Q: The target is the putative phosphohydrolase YueE from Bacillus subtilis: MRKVTLMDVFTHPIAQKYLQRSGVAHAIACAYHAYRLSVKADINPDLAAKAALLHDIGHYEWYTDGKWDYEKYKRNDIHAIKGAERAHKLLIRLGEEPKAAKEIALAILLHTDSYLPEGELDKNTLQQIVKKADELDEEPGGHHHYRQIDPSTARKKIEKLDQLIDQAQASVIKPV

The starting nanobody is: EVQLVESGGGVVQPGGSLRLSCAASGFSISNYALYWYRQAAGIERELIASIFLEKLTKYVDSVKGRFTISRDNSENTMYLQMNSLRAEDTGLYYCAAISYTSPPGGSEDSIDYWGQGTLVTVSS

Backbone model:
């Protein structure tokens, strides 16, 4: 049995605060995409789903003269950097295995290249999965961040995904 | 119109090399897992190589070490480098694509797009 489940992560007050800011529906959709990609790639689906669920936890509001300023946020975006640190701290606090927390944080750090002056860094398979999971749910104009999901549906989706991950890990010795 | 178009097939002597290309149009391969299938006369089409994401590759044992699958998302093209060709490699070679959003575990029936094939003949 996993020490830290997606439900443990999702229901934590810190996660709830920042997921509501960046889009709960988007985070859950990305976690499902990452689960599917990880099974196909024979990569630990627990790591993939957690990293994708938390990938935008570093989003922050940018204010100019007391008002939210999306254009300034877009130009100065470091949410992947903030998210990696925030996710690592959360996972360690929840009792996640330190190596797993580090791998998850690095996948969050590399899920976008918006903070680089140019180019992109080489990524391992988990990092590629999380980046692709995010891309698969992206909509023009950032609309995916505004997509709504009611709390009971969100909780059911997280519960189902935890079941899927537990089932996939029980069959780790079987070919995919 | 969505298409996968294979090219690079031909006649080659045993021990020779060929490089197959699979050019996609009407969609971006960046969101797809890509596959090479081979069909010899009188035999069902068989999966011989796959590439998932950038470089996660798999091969059937009969081509392992001799064939290399690769992709170039910027050129919207997949490749199969075939070295040390044998008479048994003769057949029609198809490229295929499956969306990353398809459910895990796939069969030939879940392929989203097929090419029409390019013929490889290995003979003296």
């Amino acid at each position: 049995m996993r020490k830290v489940t997606l439900m443990d992560v999702f229901t934590h007050p810190i996660a709830q605060k920042y997921l509501q800011r960046s889009g709960v529906a988007h985070a859950i959709a990305c976690a499902y995409h990452a689960y599917r990609l990880s099974v196909k790639a024979d990569i630990n689906p627990d790591l993939a789903a957690k990293a994708a669920l938390l990938h935008d936890i570093g989003h922050y509001e940018w204010y100019t003269d007391g008002k939210w300023d999306y254009e300034k946020y877009k130009r100065n975006d470091i949410h992947a950097i903030k998210g990696a640190e925030r996710a690592h701290k959360l996972l360690i606090r929840l009792g996640e295995e330190p190596k797993a927390a580090k791998e998850i944080a690095l996948a969050i750090l590399l899920h976008t290249d918006s903070y680089l002056p140019e180019g992109e860094l080489d990524k391992n398979t988990l990092q590629q999965i999380v980046k692709k999971a995010d891309e698969l749910d992206e909509e023009p104009g950032g609309h995916h961040h505004y997509r709504q999901i009611d709390p009971s549906t969100a909780r059911k989706k997280i519960e189902k995904l935890d079941q899927l991950i537990d089932q996939a890990q029980a069959s780790v010795i079987k070919p995919v | 119109e969505v298409q996968l178009v294979e090219s690079g097939g031909g006649v080659v002597q045993p021990g020779g090399s060929l490089r197959l290309s699979c050019a996609a149009s009407g969609f971006s391969i960046s969101n797809y897992a890509l596959y090479w299938y081979r069909q010899a006369a009188g035999i069902e089409r068989e999966l011989i190589a796959s590439i998932f994401l950038e470089k996660l590759t798999k091969y059937v044992d009969s081509v392992k070490g001799r064939f290399t699958i690769s992709r170039d998302n910027s050129e919207n093209t997949m490749y199969l480098q075939m070295n040390s060709l044998r008479a048994e490699d003769t057949g029609l070679y198809y490229c295929a694509a499956i969306s990353y959003t398809s459910p895990p575990g796939g069969s030939e029936d879940s392929i989203d797009y097929w090419g029409q094939g390019t013929l490889v003949t290995v003979s003296s």

A: Every structure and effect here is computed from a model of the interface, not measured.

Q: What does G to P at position 106 do? This CDR3 glycine has no lasting contact with the target.

A: It probably scores below the starting design, which remains the reference. Proline makes no lasting contact either. Binder T101 settles against target L136, but binder E54 nears target E120, a possible source of repulsion.

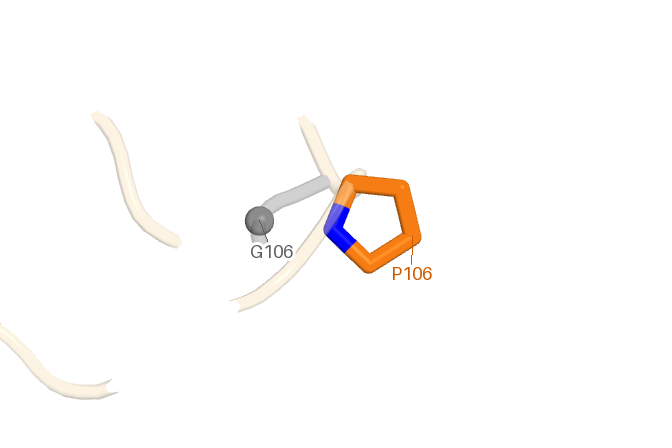
G to P at position 106 is overlaid on the new pose, old in gray and new in orange, with no target residue (otherwise blue) near enough to draw. The close-ups each come from a single predicted structure, whose polar contacts are dashed; the text follows the consensus of the predictions, so the two can differ.

Q: And F to K at position 52, in CDR2? The ring rests against target L37, K40 and A41.

A: Predicted affinity is far lower, and the model cannot place the nanobody reliably. Lysine may be a poor match for a partly hydrophobic patch that already carries a positive charge.

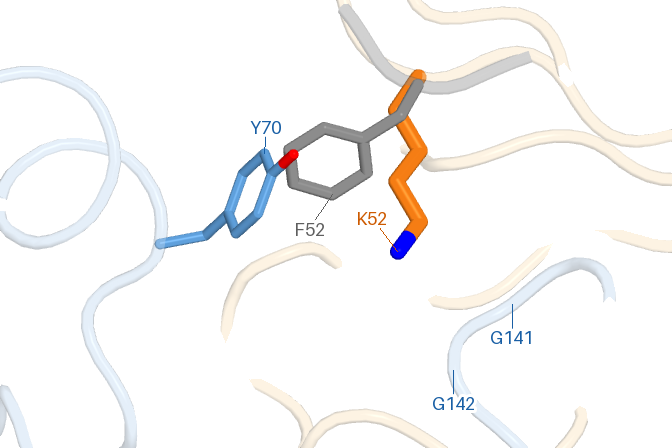
F to K at position 52 is overlaid on the new pose, with target Y70, G141 and G142.

Q: Suppose CDR3 takes T to G at position 101, S to T at position 102 and P to V at position 103? T101 grazes target H33 and L136, S102 has a backbone hydrogen bond to target K40, and P103 brushes that lysine.

A: The mutant scores about level with the reference. The pose shifts, with G101 and V103 making backbone hydrogen bonds to target R36, while position 102 loses its bond and binder P104 leaves target V39. Gains and losses may cancel.

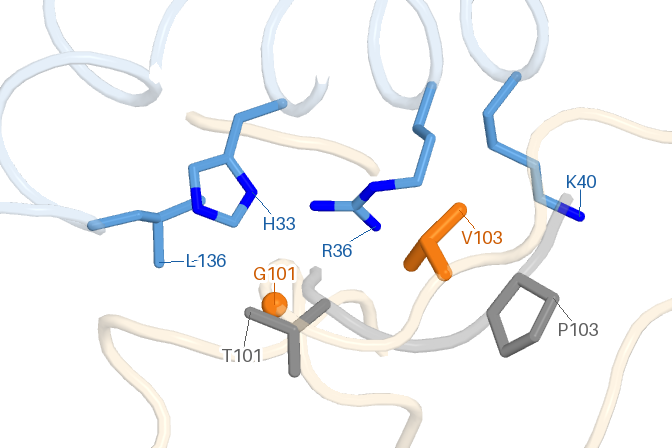
T to G at position 101 and P to V at position 103 appear with target H33, R36, K40 and L136.

Q: What about E to R at position 54? This CDR2 glutamate lies against target Q128 and hydrogen-bonds to it through the backbone.

A: By the model, this mutant is far less likely to bind. No reliable pose emerges, so the cause is uncertain, but a bulky cation may be unwelcome near the target helix bearing K132.

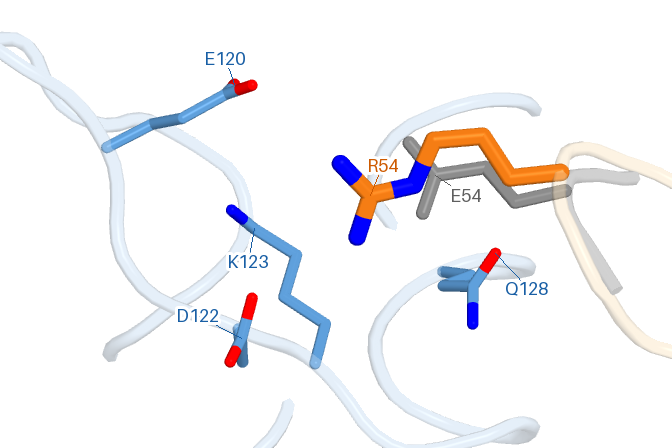
E to R at position 54 appears with target E120, D122, K123 and Q128.

Q: How does I to E at position 98 fare? The CDR3 isoleucine has no regular partner on the target.

A: Predicted affinity is slightly higher, and this becomes the reference. E98 forms a salt bridge with target K40, which plausibly explains the gain.

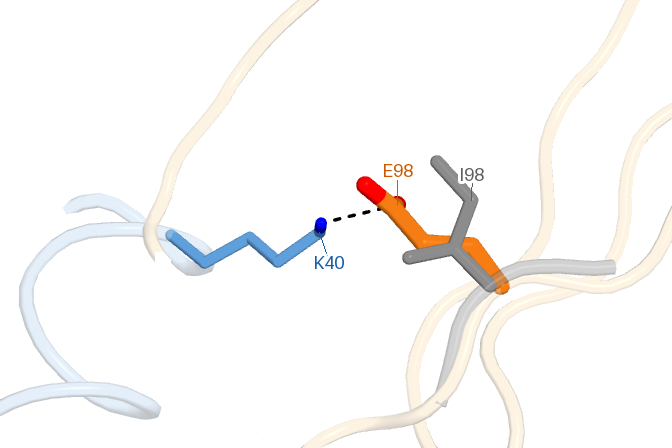
I to E at position 98 appears with target K40.

Q: With E98 in place, what about G to P at position 106, where glycine still lacks a stable contact?

A: The predicted effect is about neutral, so glycine stays. Proline finds no partner, and binder L53 slips off target Q128.

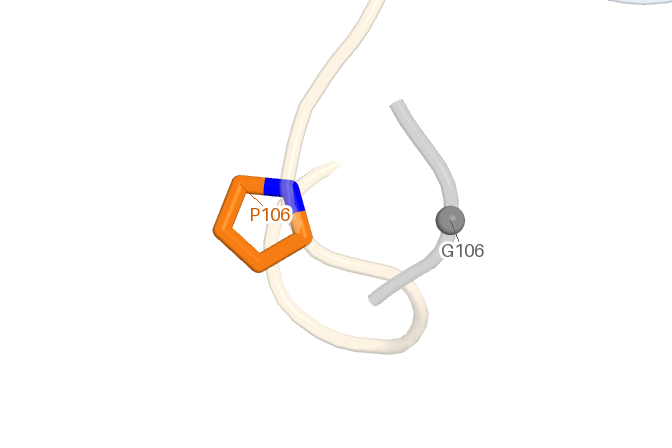
G to P at position 106 is overlaid on the new pose, with no target residue in range.

Q: And G to S at position 105? That CDR3 glycine only skims target K40.

A: Predicted affinity hardly moves, and the reference stands. Serine makes no lasting contact. Binder Y100 and P104 engage target K40, perhaps offsetting the lost hydrogen bond from binder N31 to target K132.

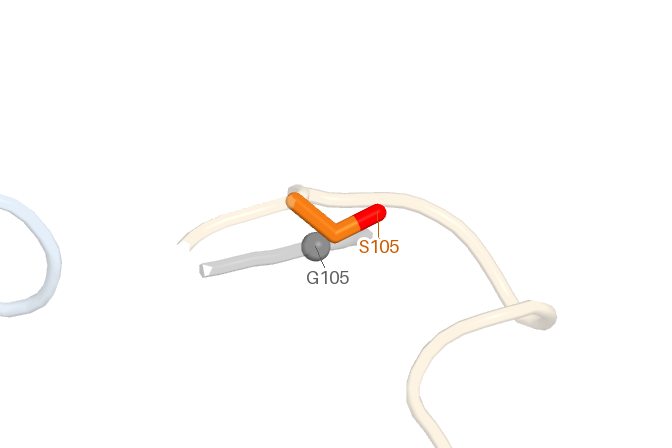
G to S at position 105 appears with no target residue in range.

Q: What if F to I at position 52, P to D at position 103 and G to P at position 106 come together? F52 touches target L37, K40 and A41, while the others have no stable contacts.

A: This mutant scores far above the reference and replaces it. I52 rests on target K40, and D103 forms a salt bridge with target R36. Binder Y100 gains a backbone hydrogen bond to K40, though binder E54 leaves target Q128. The new charge pair is a plausible contributor, but no substitution can be credited alone.

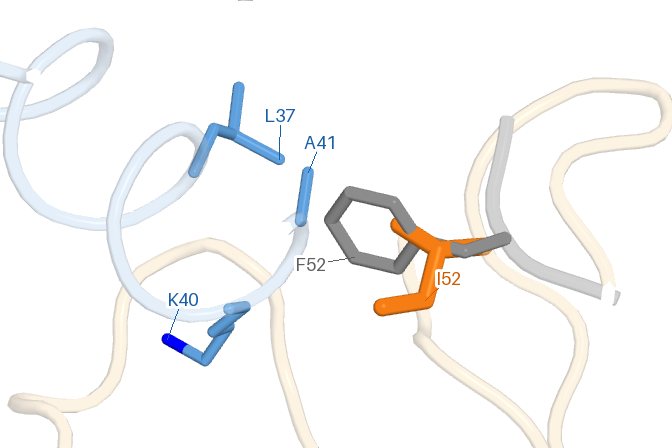
F to I at position 52 appears with target L37, K40 and A41.

Q: How about K to N at position 58, T to Q at position 101 and P to Y at position 104? K58 in CDR2 pairs with target D42, T101 touches target H33 and L136, and P104 sits against target Y35, R36 and V39.

A: Together they are expected to hurt greatly. The D42 salt bridge disappears, Q101 keeps only H33, and Y104 turns to target K40, which loses its backbone hydrogen bonds from binder S99, Y100 and S102. A distorted CDR3 and the missing charge pair may both matter.

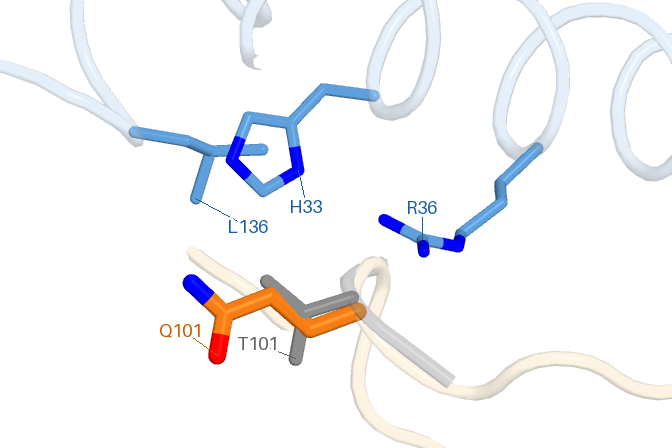
T to Q at position 101 appears with target H33, R36 and L136.

Q: What does Y to D at position 100 do? The tyrosine lies against target L37 and K132, with a backbone hydrogen bond to K40.

A: Predicted affinity is lower. D100 touches target L37 and L136 and forms a salt bridge with K132, but its K40 bond is gone, as is the bridge from binder K58 to target D42. A new charge pair apparently cannot repay those losses and the missing ring.

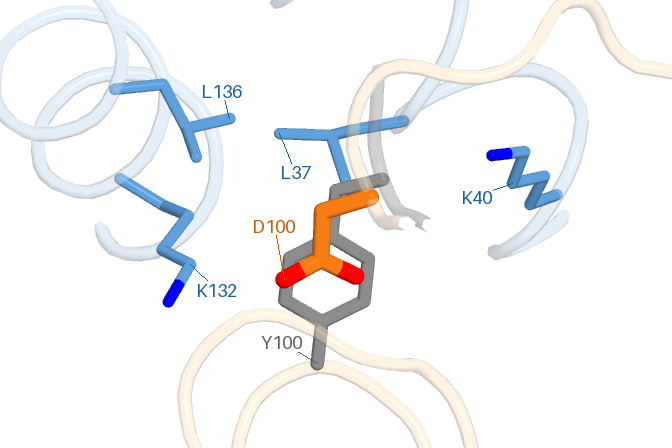
Y to D at position 100 appears with target L37, K40, K132 and L136.

Q: And Y to F at position 100, T to G at position 101 and D to V at position 103? On the target, Y100 contacts L37, K40 and K132, T101 touches H33 and L136, and D103 pairs with R36.

A: The predicted effect is strongly negative. F100 still packs but loses the K40 bond, G101 only grazes R36, and V103 has no stable contact. Losing the salt bridge while loosening the loop could explain it, though the effects cannot be separated.

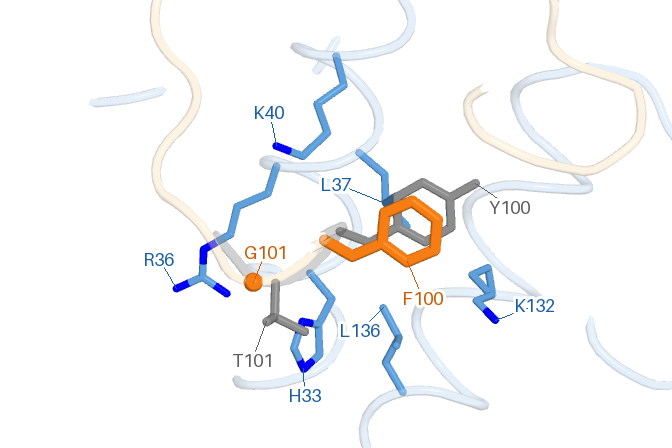
Y to F at position 100 and T to G at position 101 appear with target H33, R36, L37, K40, K132 and L136.

Q: What about S to G at position 102, whose backbone hydrogen-bonds to target K40?

A: It scores below the reference. Glycine keeps that bond, but binder S99 and Y100 lose theirs, and binder K58 loses its bridge to target D42. Extra flexibility may unsettle the loop around K40.

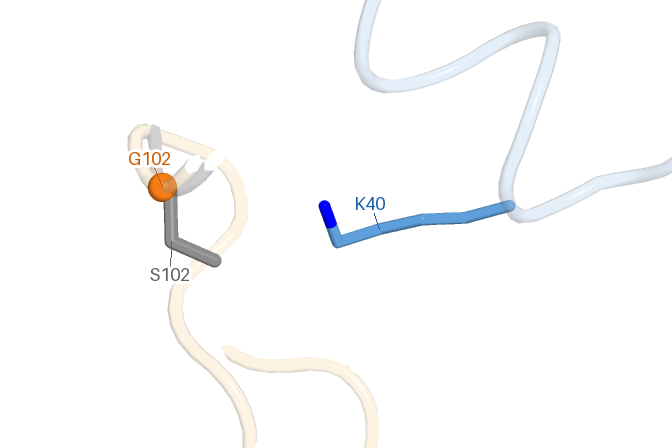
S to G at position 102 appears with target K40.

Q: And S to A at position 99, which also has a backbone hydrogen bond to target K40?

A: Predicted affinity is essentially unchanged, so serine stays. Alanine keeps the bond, suggesting the hydroxyl is dispensable, and binder E54 regains target Q128.

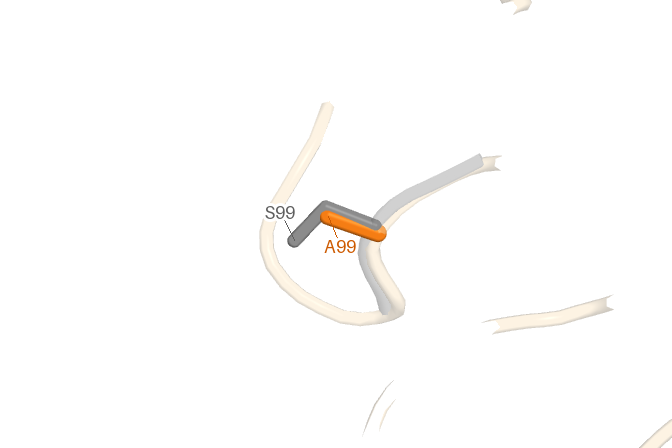
S to A at position 99 appears with no target residue in range.

Q: How does E to Q at position 54 fare, now that the glutamate only brushes target Q128?

A: It scores much like the reference and is not kept. Glutamine makes the same light contact. The negative charge seems unnecessary, so arginine's earlier trouble more likely reflects its positive charge or size.

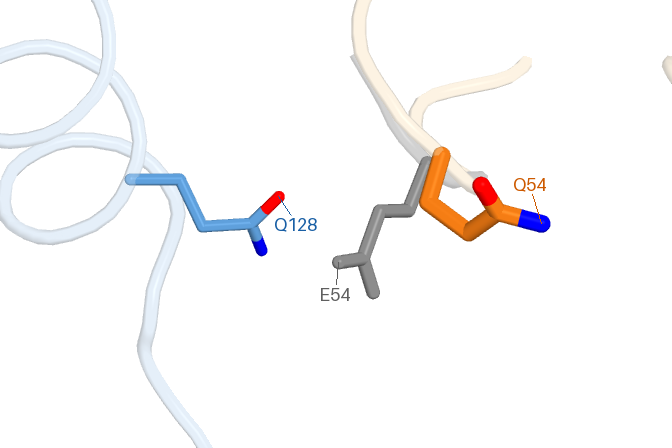
E to Q at position 54 appears with target Q128.

Q: What about L to N at position 56? This CDR2 leucine leans on target A41.

A: The substitution is expected to help and is carried forward. N56 keeps A41 and reaches target T125, while binder I52 gains A41 and binder E54 recovers its backbone bond to target Q128. A polar amide may suit the threonine's surroundings better than leucine does.

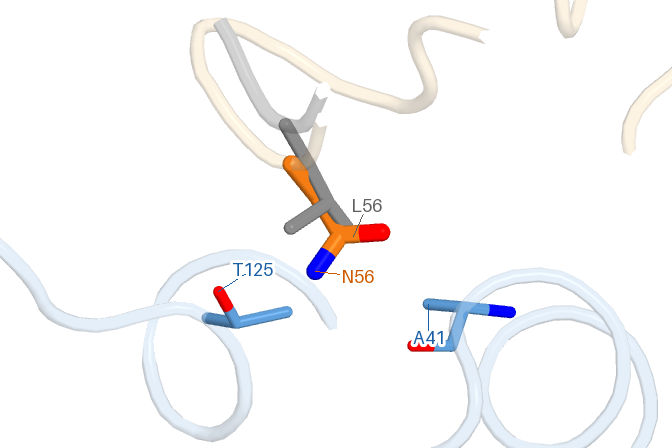
L to N at position 56 appears with target A41 and T125.

Q: On this reference, what does G to S at position 105 do? The glycine has no lasting contact.

A: By the model, the mutant is more likely to bind, and it becomes the reference. The S105 backbone hydrogen-bonds to target K174 and the backbone of V172. Binder Y35 and E98 also engage K174, and framework L47 meets target V176. This substitution was neutral earlier, so the intervening changes may have positioned the loop to reach the target's tail.

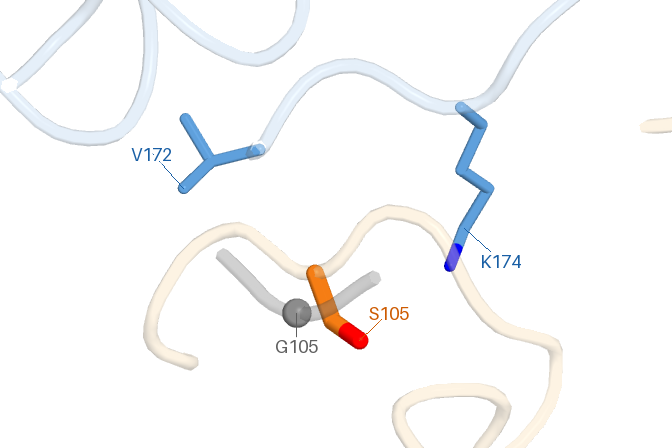
G to S at position 105 appears with target V172 and K174.

Q: Suppose N to M at position 31, L to Y at position 53 and S to E at position 102 are combined? N31 in CDR1 hydrogen-bonds to target K132 and touches L136, L53 lies along target Q128, I129 and K132, and S102 bonds to target K40 through backbone and side chain.

A: Predicted affinity is far lower. With no trustworthy pose, contacts cannot explain why, though larger side chains may crowd these closely fitted sites.

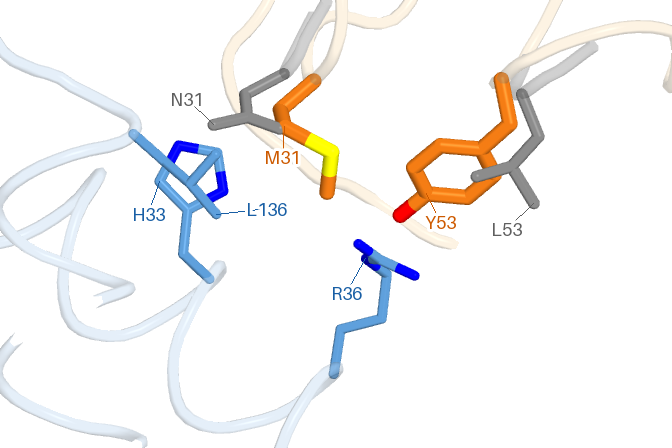
N to M at position 31 and L to Y at position 53 are overlaid on the new pose, with target H33, R36 and L136.

Q: And D to W at position 103, where aspartate forms the salt bridge with target R36?

A: The predicted effect is slightly negative. Tryptophan spreads over target Y32, Y35, R36 and L164, but the bridge goes, as does the one from binder E98 to target K174. Broad packing seems to compensate for much of the loss.

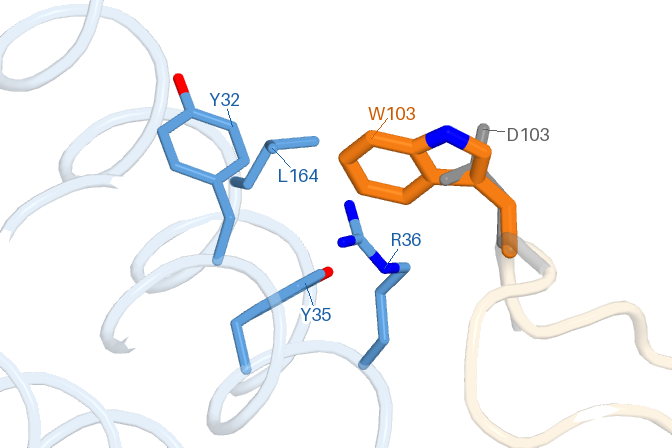
D to W at position 103 appears with target Y32, Y35, R36 and L164.

Q: Which design is best overall?

A: The one carrying F to I at position 52, L to N at position 56, I to E at position 98, P to D at position 103, G to S at position 105 and G to P at position 106. It scores far above the start, with a confidently predicted interface.

Its sequence, numbered sequentially here rather than by an antibody scheme, is: EVQLVESGGGVVQPGGSLRLSCAASGFSISNYALYWYRQAAGIERELIASIILEKNTKYVDSVKGRFTISRDNSENTMYLQMNSLRAEDTGLYYCAAESYTSDPSPSEDSIDYWGQGTLVTVSS

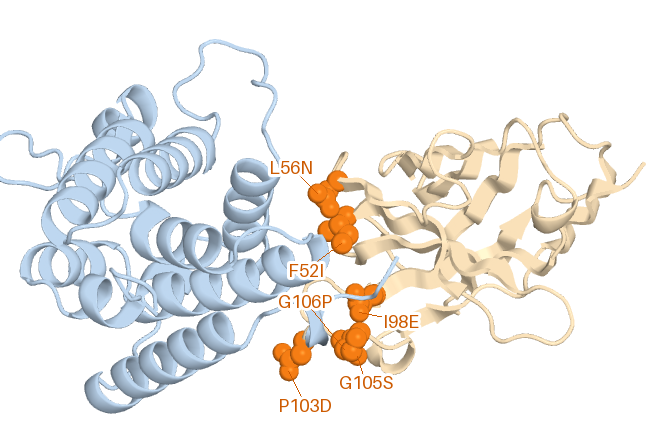
The whole complex shows the target in pale blue and the binder in pale orange, with side chains changed from the start as orange spheres.

Q: What does this target want from a binder?

A: The predictions favor a CDR3 that surrounds target K40 with backbone hydrogen bonds from positions 99, 100 and 102. Serine or alanine suits 99, tyrosine 100 and serine 102. Acidic residues at 98 and 103 pair with target K174 and R36, proline at 104 fits against the helix bearing R36, and serine at 105 helps the loop meet the target's tail.

Outside CDR3, they favor binder N31 bonding to target K132, hydrophobic side chains at 52 and 53, asparagine at 56 beside target T125, and lysine at 58 opposite target D42. They disfavor positive charge at 52 or 54, aspartate at 100, glycine at 102, and enlarging 31, 53 and 102 together.